# An antibody Fv against a YkoF-like protein

The binder covers a mostly helical surface of a bacterial thiamin/hydroxymethyl pyrimidine-binding YkoF putative domain-containing protein. One helix is lined with arginines, and its neighbour offers glutamines, glutamates and a histidine.

Target sequence: MSIITAQVSLYPLRQESIGPTIREAVRVFRRRGLNTRVGEMSTLVWGEEQAIFGALQEAFHQAAERGDTVMTVVLSNACPAPGHGSDPAPPGATK

Starting Fv: VH: QVQLVQSGAEVKKPGASVKVSCKASGYTFTSYSMVWVRQAPGQGLEWMGDLYPGDGDAFYSENFKGRVTMTRDTSTSTVYMELSSLRSEDTAVYYCARGPRSGAYLIHWGQGTLVTVSS VL: DIQMTQSPSSLSASVGDRVTITCQASQDIYNHLSWYQQKPGKAPKLLIYYADRLEDGVPSRFSGSGSGQDYTLTISSLQPEDFATYYCLQDFRTPYTFGQGTKLEIK

Predicted complex (target, then binder):
């Protein structure tokens, strides 16, 4: 099992608010067992590689149903999990 | 080691509400979503929604039309599912299951709680 | 909502038979499909995840395959303990939905 980190930004085009889109994406990440930290410019997500890619796919599909959408993602296997999460990865995180 | 223990069977009349508890142990309660799935007698499985115990955010299937509410108590590591305006077709076994750390498949399930709605 | 249709709804088979059960999704689900076994009075047990990945502790006679909208669970040589009801679940898009189930009975 490998833990990877994704920096994710969603930009729904020609929409008045991005808040609901971000909240929905965070639900997707959590539902798939991923840790999230919402920042001012992007959301950090970390967890098992397969879960990351599955979550990105669902989140993009969901956002795209509302209209044209841009998602930017920076992936890394070299960054440690964000240190400000007070919970370590649970033992079950390794599958 | 992961254990989900649900409250006991309930018998209710139509129009009442039921609140089923699911007490979790063996893992960090606030780091995993808790999923609820029900199964009517002799029928299939139906996903009802989930709750993230870290902040209490819940997502409900539209199939329940605002009749379901999920809450948690982090001090007792317990999630609750309340279903209101009960109908006879709500007779089912209700399961809690812990959300996974990879994908949405469910490995750890509670023992199930039979709720019977009789007219 | 994504509808999951299992086939067949029930079947009878003998110990040693090769059994296949299919699930068809109403749209692409990109391998976000799992298979569960359920015996009477018990919670479902995960067998296969991500379409073709065997869960730890599940016998190797179980396998999954498929892509897109069409997925298959195969039991290569049926054993007495395999008589149960089998469900598929899509986890691509909420609401997550199960197939209606396939009851596998002893002939």
């Amino acid at each position: 099992m490998s833990i990877i980190t994704a920096q994710v930004s969603l930009y729904p085009l020609r929409q008045e608010s991005i808040g609901p889109t971000i909240r929905e994406a965070v639900r997707v990440f959590r539902r798939r067992g991923l840790n999230t930290r919402v920042g001012e410019m992007s959301t950090l997500v970390w967890g098992e590689e397969q879960a990351i890619f599955g979550a990105l796919q669902e989140a993009f599909h969901q956002a795209a149903e509302r209209g044209d959408t841009v998602m930017t993602v920076v992936l890394s296997n070299a960054c440690p999990a964000p240190g400000h999460g007070s919970d370590p990865a649970p033992p079950g995180a390794t599958k | 080691q992961v254990q989900l223990v649900q409250s006991g069977a309930e018998v209710k009349k139509p129009g009442a509400s039921v609140k089923v508890s699911c007490k979790a142990s063996g893992y960090t309660f606030t780091s995993y979503s808790m999923v609820w799935v029900r199964q009517a007698p002799g029928q299939g499985l139906e996903w009802m929604g989930d709750l993230y115990p870290g902040d209490g955010d819940a997502f409900y299937s539209e199939n329940f039309k605002g009749r379901v509410t999920m809450t948690r108590d982090t001090s007792t590591s317990t999630v609750y599912m309340e279903l209101s305006s009960l109908r006879s077709e709500d007779t089912a076994v209700y399961y809690c299951a812990r959300g996974p750390r990879s994908g949405a498949y469910l490995i750890h399930w509670g023992q199930g709680t039979l709720v019977t709605v009789s007219s | 909502d994504i509808q999951m249709t299992q086939s067949p709804s029930s079947l009878s088979a003998s110990v040693g038979d090769r059994v296949t059960i299919t699930c068809q999704a109403s749209q692409d689900i990109y391998n976000h499909l799992s298979w569960y076994q359920q015996k009477p009075g018990k919670a479902p047990k995960l067998l296969i995840y991500y379409a073709d990945r065997l869960e730890d502790g599940v016998p190797s006679r179980f396998s999954g395959s498929g892509s897109g909208q069409d997925y298959t669970l195969t039991i290569s040589s049926l054993q007495p303990e395999d008589f149960a009801t089998y469900y598929c679940l899509q986890d691509f898009r909420t609401p997550y939905t199960f197939g209606q189930g396939t009851k596998l009975e002893i002939k």

All complexes here are modelled, and the binding outcomes are predictions drawn from them rather than measurements. Numbering runs sequentially along each chain, not by an antibody scheme. Binder residues are marked heavy or light. Each trial is made on the incumbent, the best design so far.

## CDR-H1, CDR-H2 and CDR-L3

Trial 1 applies heavy S33->M + heavy Y52->F, and predicted binding is far weaker. In the incumbent, heavy S33 only grazes target R30 and R31, while heavy Y52 lies against R30. The edits add bulk and remove hydroxyls beside these arginines, but the variant has no reliable placement from which to read a cause.

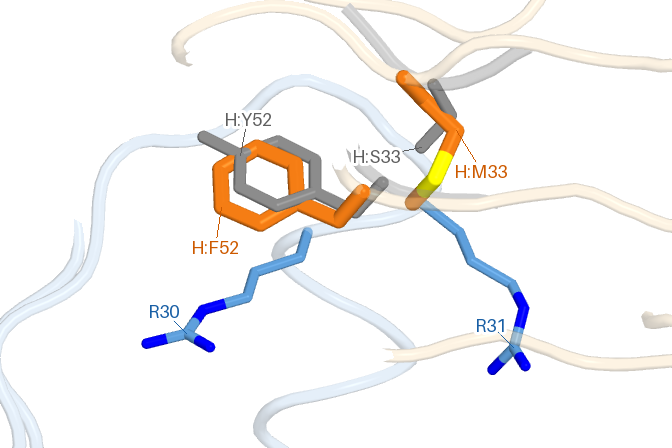
Heavy S33->M + heavy Y52->F near target R30 and R31, with old side chains gray, new ones orange and target residues blue. Only one of the repeated predictions is pictured each time, with dashes for its possible hydrogen bonds; a bond that most other predictions lack is treated as absent in the text.

Trial 2, heavy S33->M + light D91->Y, ranks far worse. Light D91 hydrogen-bonds to target R32 through its backbone, which tyrosine could also do in principle. The model cannot settle on a complex, so the fate of that bond is unknown.

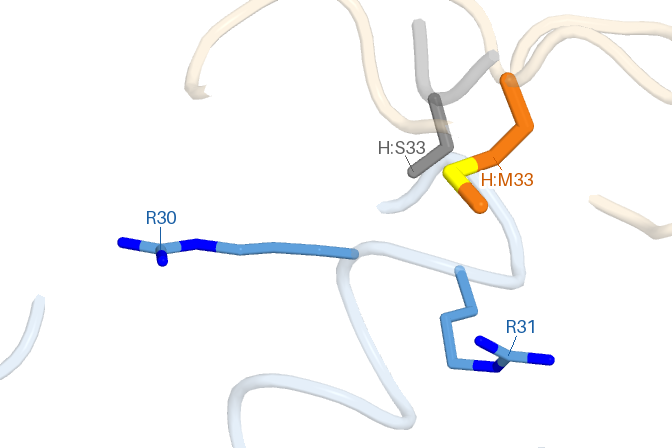
Heavy S33->M beside target R30 and R31.

With heavy Y52->F + light D91->Y, trial 3 is much less likely to bind, by the model. The edited residues originally touch target R30 and R32, respectively. Again the docking is uncertain, and neither edit can be singled out.

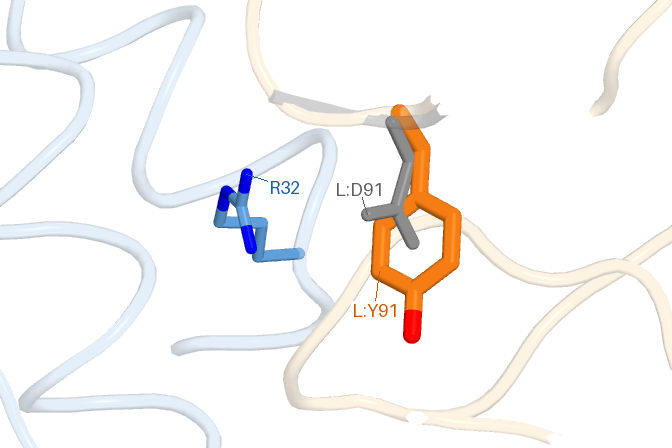
Light D91->Y near target R32, with the variant laid onto the earlier design's pose.

Trial 4 tries light D91->Y + light R93->S and ranks about level with the incumbent, which stays. Light Y91 keeps the backbone bond to target R32. Light S93 gives up the arginine's salt bridge to target E65 and just brushes E58 and H61, while light R53 gains a hydrogen bond to target Q50. Tyrosine can therefore be accommodated here, and the E65 bridge appears dispensable.

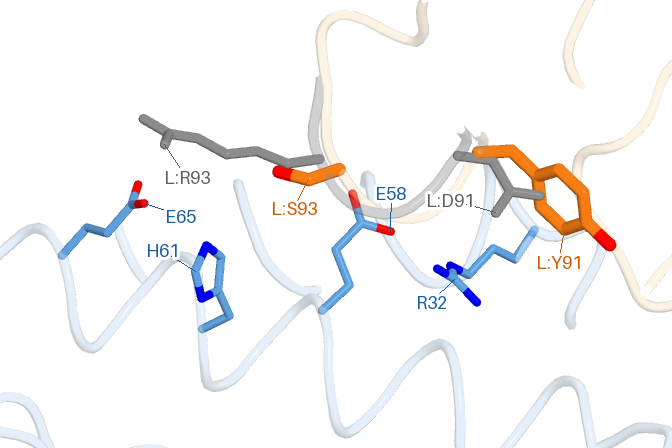
Light D91->Y + light R93->S with target R32, E58, H61 and E65.

Trial 5 combines heavy S33->M + heavy Y52->F + light D91->Y and is expected to be a much weaker binder. As with each pair of these edits, no dependable complex emerges to compare with the original contacts at target R30 and R32. The starting design remains the incumbent.

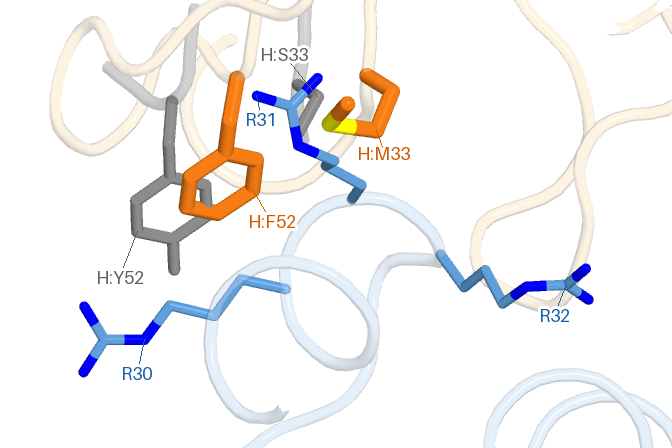
Heavy S33->M + heavy Y52->F with target R30, R31 and R32.

## CDR-H3 and the light-chain loops

Trial 6, heavy Y52->F + heavy L106->D + light E55->A, is predicted to boost binding, and all three edits carry forward. Heavy F52 rests on target R30 as the tyrosine did, suggesting that the ring is enough for this contact. Heavy position 106 has no lasting target contact before or after, and light A55 drops the salt bridge to target K95.

Around them, heavy P100 and light H32 now pack against target R32. Heavy S102 forms a backbone-to-backbone hydrogen bond with target G33, while heavy R101 loses its bond to G33 and light T94 eases off target R31. A better seat around R32 and G33 may explain the gain, though no single edit can claim it.

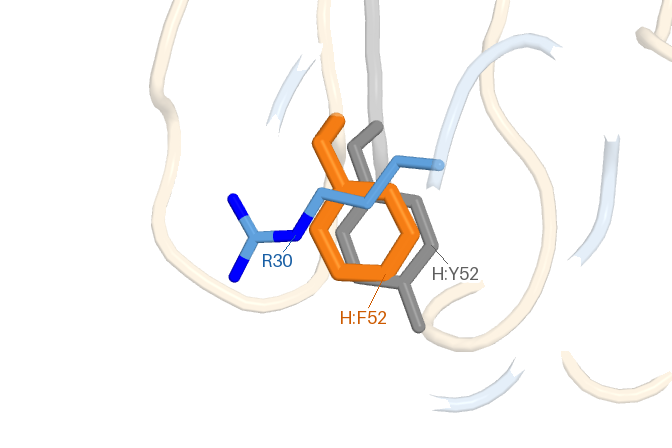
Heavy Y52->F against target R30.

In trial 7, light Y30->F + light Y96->W, predicted binding is weaker. Light F30 still packs against target Q57. Light W96 stays on target R31 but lacks the tyrosine's hydrogen bond to target E58. Light F92 gains a backbone bond to target R32, but contacts from heavy F59 to R31, heavy P100 to R32 and light H32 to Q57 disappear. The missing hydroxyl and larger ring at light 96 are plausible causes.

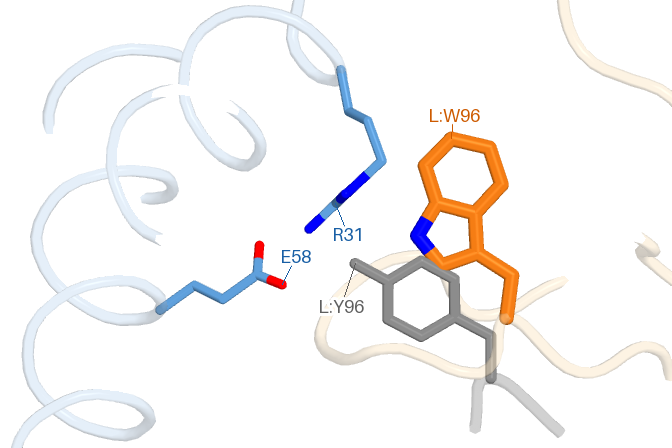
Light Y96->W with target R31 and E58.

Trial 8 makes light R53->H + light F92->T + light T94->E and ranks far worse. In the incumbent, light R53 forms a salt bridge with target E48 and both hydrogen-bonds to and packs against Q50. Light F92 covers target Q57 and H61, while light T94 hardly reaches R31 and Q62. The variant's position is unresolved, but histidine probably lacks the arginine's reach and charge, and threonine offers less surface than a ring.

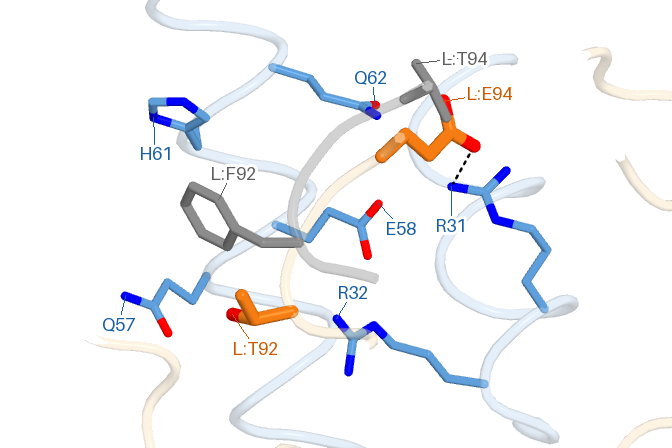
Light F92->T + light T94->E with target R31, R32, Q57, E58, H61 and Q62.

Heavy D55->E + light F92->A, trial 9, is predicted to diminish binding sharply, and the model finds no convincing arrangement. Glutamate keeps the charge that pairs heavy D55 with target R30 but changes its reach. Alanine removes the ring over target Q57 and H61. Both designs that shrink light F92 fare badly, which suggests the ring matters, although each carries other edits.

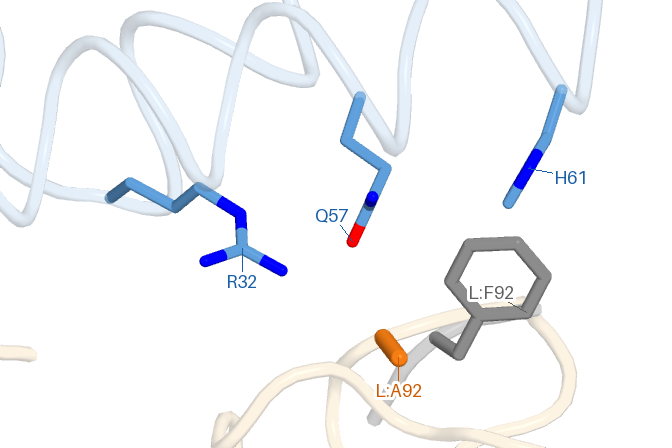
Light F92->A with target R32, Q57 and H61.

## The CDR-H2 aspartates and the arginine helix

Trial 10, heavy D50->W + heavy F59->Y, is expected to be a far weaker binder. Heavy D50 packs against target R31 and forms a salt bridge with it, whereas the tryptophan leans on R27. Heavy F59 lies against both arginines, but the tyrosine only skims R27. Heavy P100 also leaves target R32. New contacts from light Y30 to target H61 and light Y96 to R31 apparently cannot compensate, perhaps because R31 has lost this charge partner.

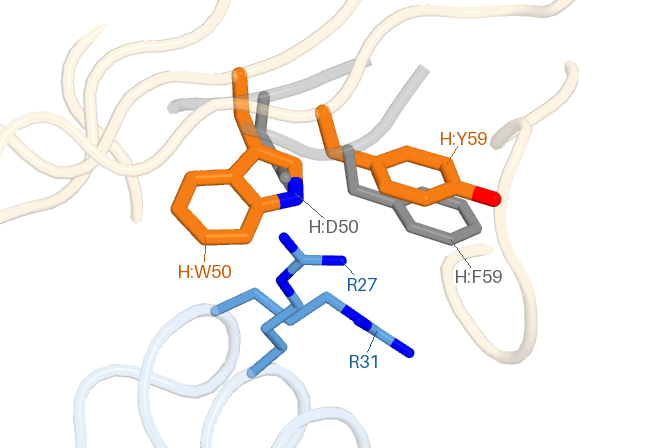
Heavy D50->W + heavy F59->Y with target R27 and R31.

Trial 11 introduces heavy D57->H + light Y30->S and is much less likely to bind, by the model. Heavy D57 bridges to target R23 and R27 in the incumbent, and light Y30 packs against target Q57. No trustworthy complex is available for the variant, but removing a negative charge near the arginines and a ring from the other helix could each be costly.

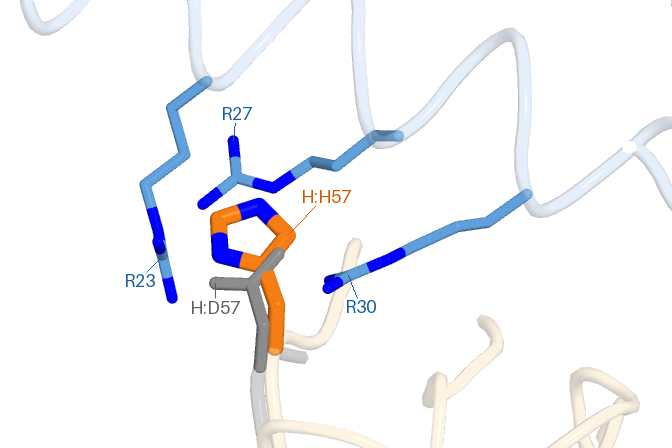
Heavy D57->H with target R23, R27 and R30, with the variant laid onto the earlier design's pose.

For trial 12, heavy D50->V + heavy S102->G + light Y96->K, predicted binding is far weaker, and the Fv cannot be placed with confidence. Valine cannot form the salt bridge to target R31. Lysine puts a positive charge where light Y96 touches that arginine and bonds to target E58. Glycine may loosen the loop where heavy S102 bonds to the backbone of target G33 and E48. Any of these could contribute.

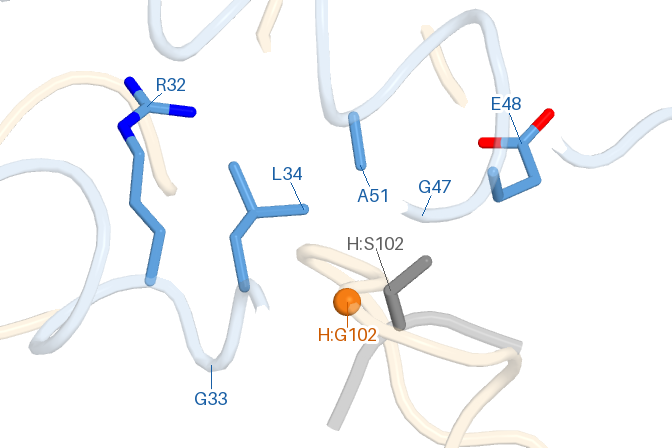
Heavy S102->G with target R32, G33, L34, G47, E48 and A51.

## Packing around target R30 to G33

Trial 13, heavy S33->M + light Y50->G, ranks better and becomes the incumbent. Heavy M33 packs against target R30 and R31, which serine scarcely reached, and a flexible nonpolar chain suits the hydrocarbon stems of arginines. Light G50 gives up the tyrosine's contact with target Q50. Heavy F59 also leaves R31, and light R53 loses its bridge to target E48. Since the same methionine appears in trials 1, 2 and 5, any benefit seems to depend on the surrounding edits.

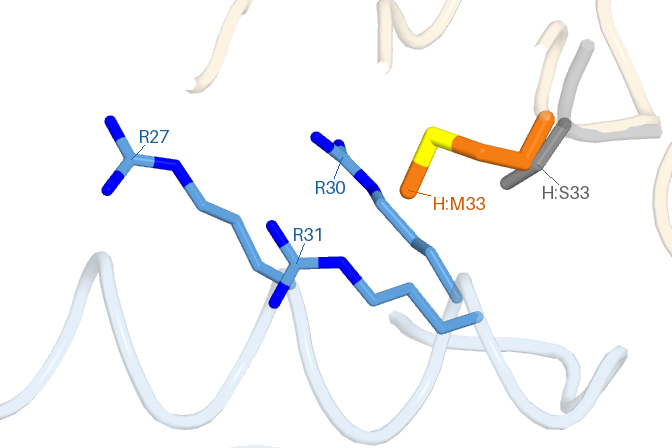
Heavy S33->M with target R27, R30 and R31.

Trial 14 returns to light D91->Y + light R93->S, and the pair is predicted to boost binding, so both carry forward. In this incumbent, light D91 barely reaches target R32 and E58. The tyrosine packs against R32 and bonds to it through the backbone. Light S93 surrenders the E65 salt bridge, while light F92 gains packing on target Q57 and light Y96 on E58. The pair may help more than in trial 4 because it now restores and extends a faded contact with R32.

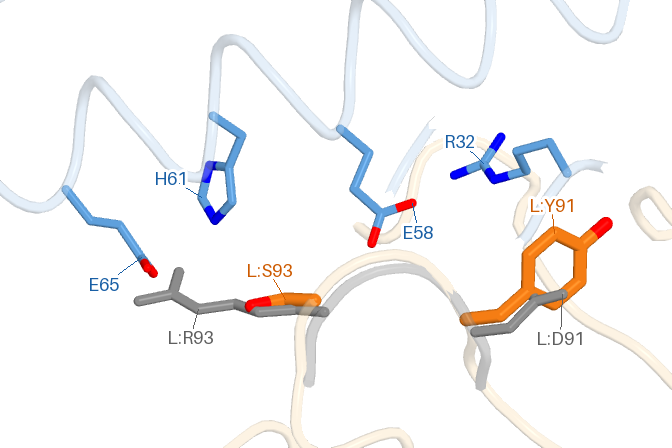
Light D91->Y + light R93->S with target R32, E58, H61 and E65.

Trial 15, heavy M33->W + heavy S102->W, ranks far worse. Heavy W33 adds target R27 to its contacts with R30 and R31. Heavy W102 reaches target I3 and keeps the G33 bond and the packing on G47 and E48, but loses serine's hydrogen bond to the E48 backbone. Light Y96 gains a bond to target R31. Crowding or the lost bond might be responsible, but the contacts do not explain so large a drop.

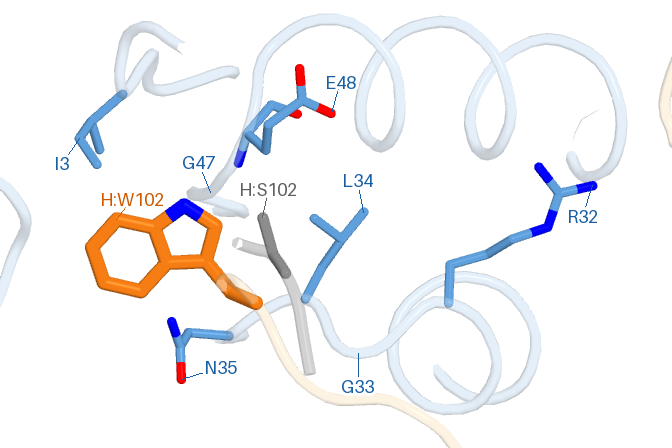
Heavy S102->W with target I3, R32, G33, L34, N35, G47 and E48.

## The whole interface

The best design is that of trial 14, carrying heavy S33->M + heavy Y52->F + heavy L106->D + light Y50->G + light E55->A + light D91->Y + light R93->S. It ranks far better than the start, with moderate confidence in its predicted interface.

Final Fv: VH: QVQLVQSGAEVKKPGASVKVSCKASGYTFTSYMMVWVRQAPGQGLEWMGDLFPGDGDAFYSENFKGRVTMTRDTSTSTVYMELSSLRSEDTAVYYCARGPRSGAYDIHWGQGTLVTVSS VL: DIQMTQSPSSLSASVGDRVTITCQASQDIYNHLSWYQQKPGKAPKLLIYGADRLADGVPSRFSGSGSGQDYTLTISSLQPEDFATYYCLQYFSTPYTFGQGTKLEIK

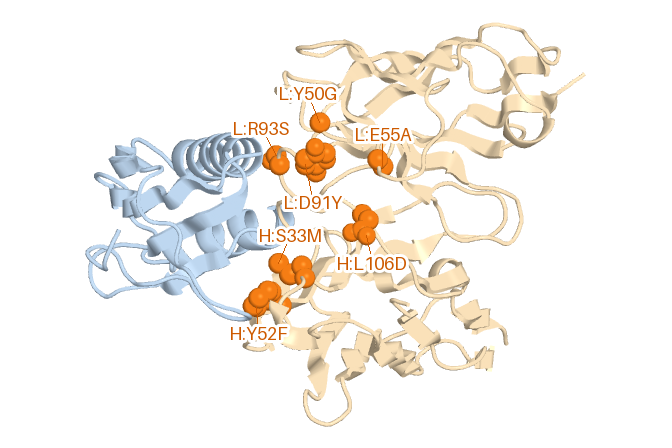
The whole final complex, with the target pale blue, the binder pale orange and side chains that differ from the start as orange spheres.

The predictions favor meeting the target's arginines with both charge and packing. Aspartates at heavy 50, 55 and 57 pair with target R31, R30 and R27, respectively. Heavy M33, F52 and F59 lie along those arginines, and light H32 and Y91 cover target R32.

On the neighbouring helix, they favor rings at light 30 and 92 over target Q57 and H61, and tyrosine at light 96 to bond with target E58. Light R53 serves target E48 and Q50, while the small, polar heavy S102 bonds to the backbone of target G33 and E48. Salt bridges to target E65 and K95 appear optional.

The models argue against replacing the CDR-H2 aspartates, shrinking the light-chain rings at 30 and 92, or putting tryptophan at heavy 33, 50 or 102 or light 96. Every edit was tested alongside others, so these preferences are inferences about combinations, and the same edit can fare differently as its surroundings change.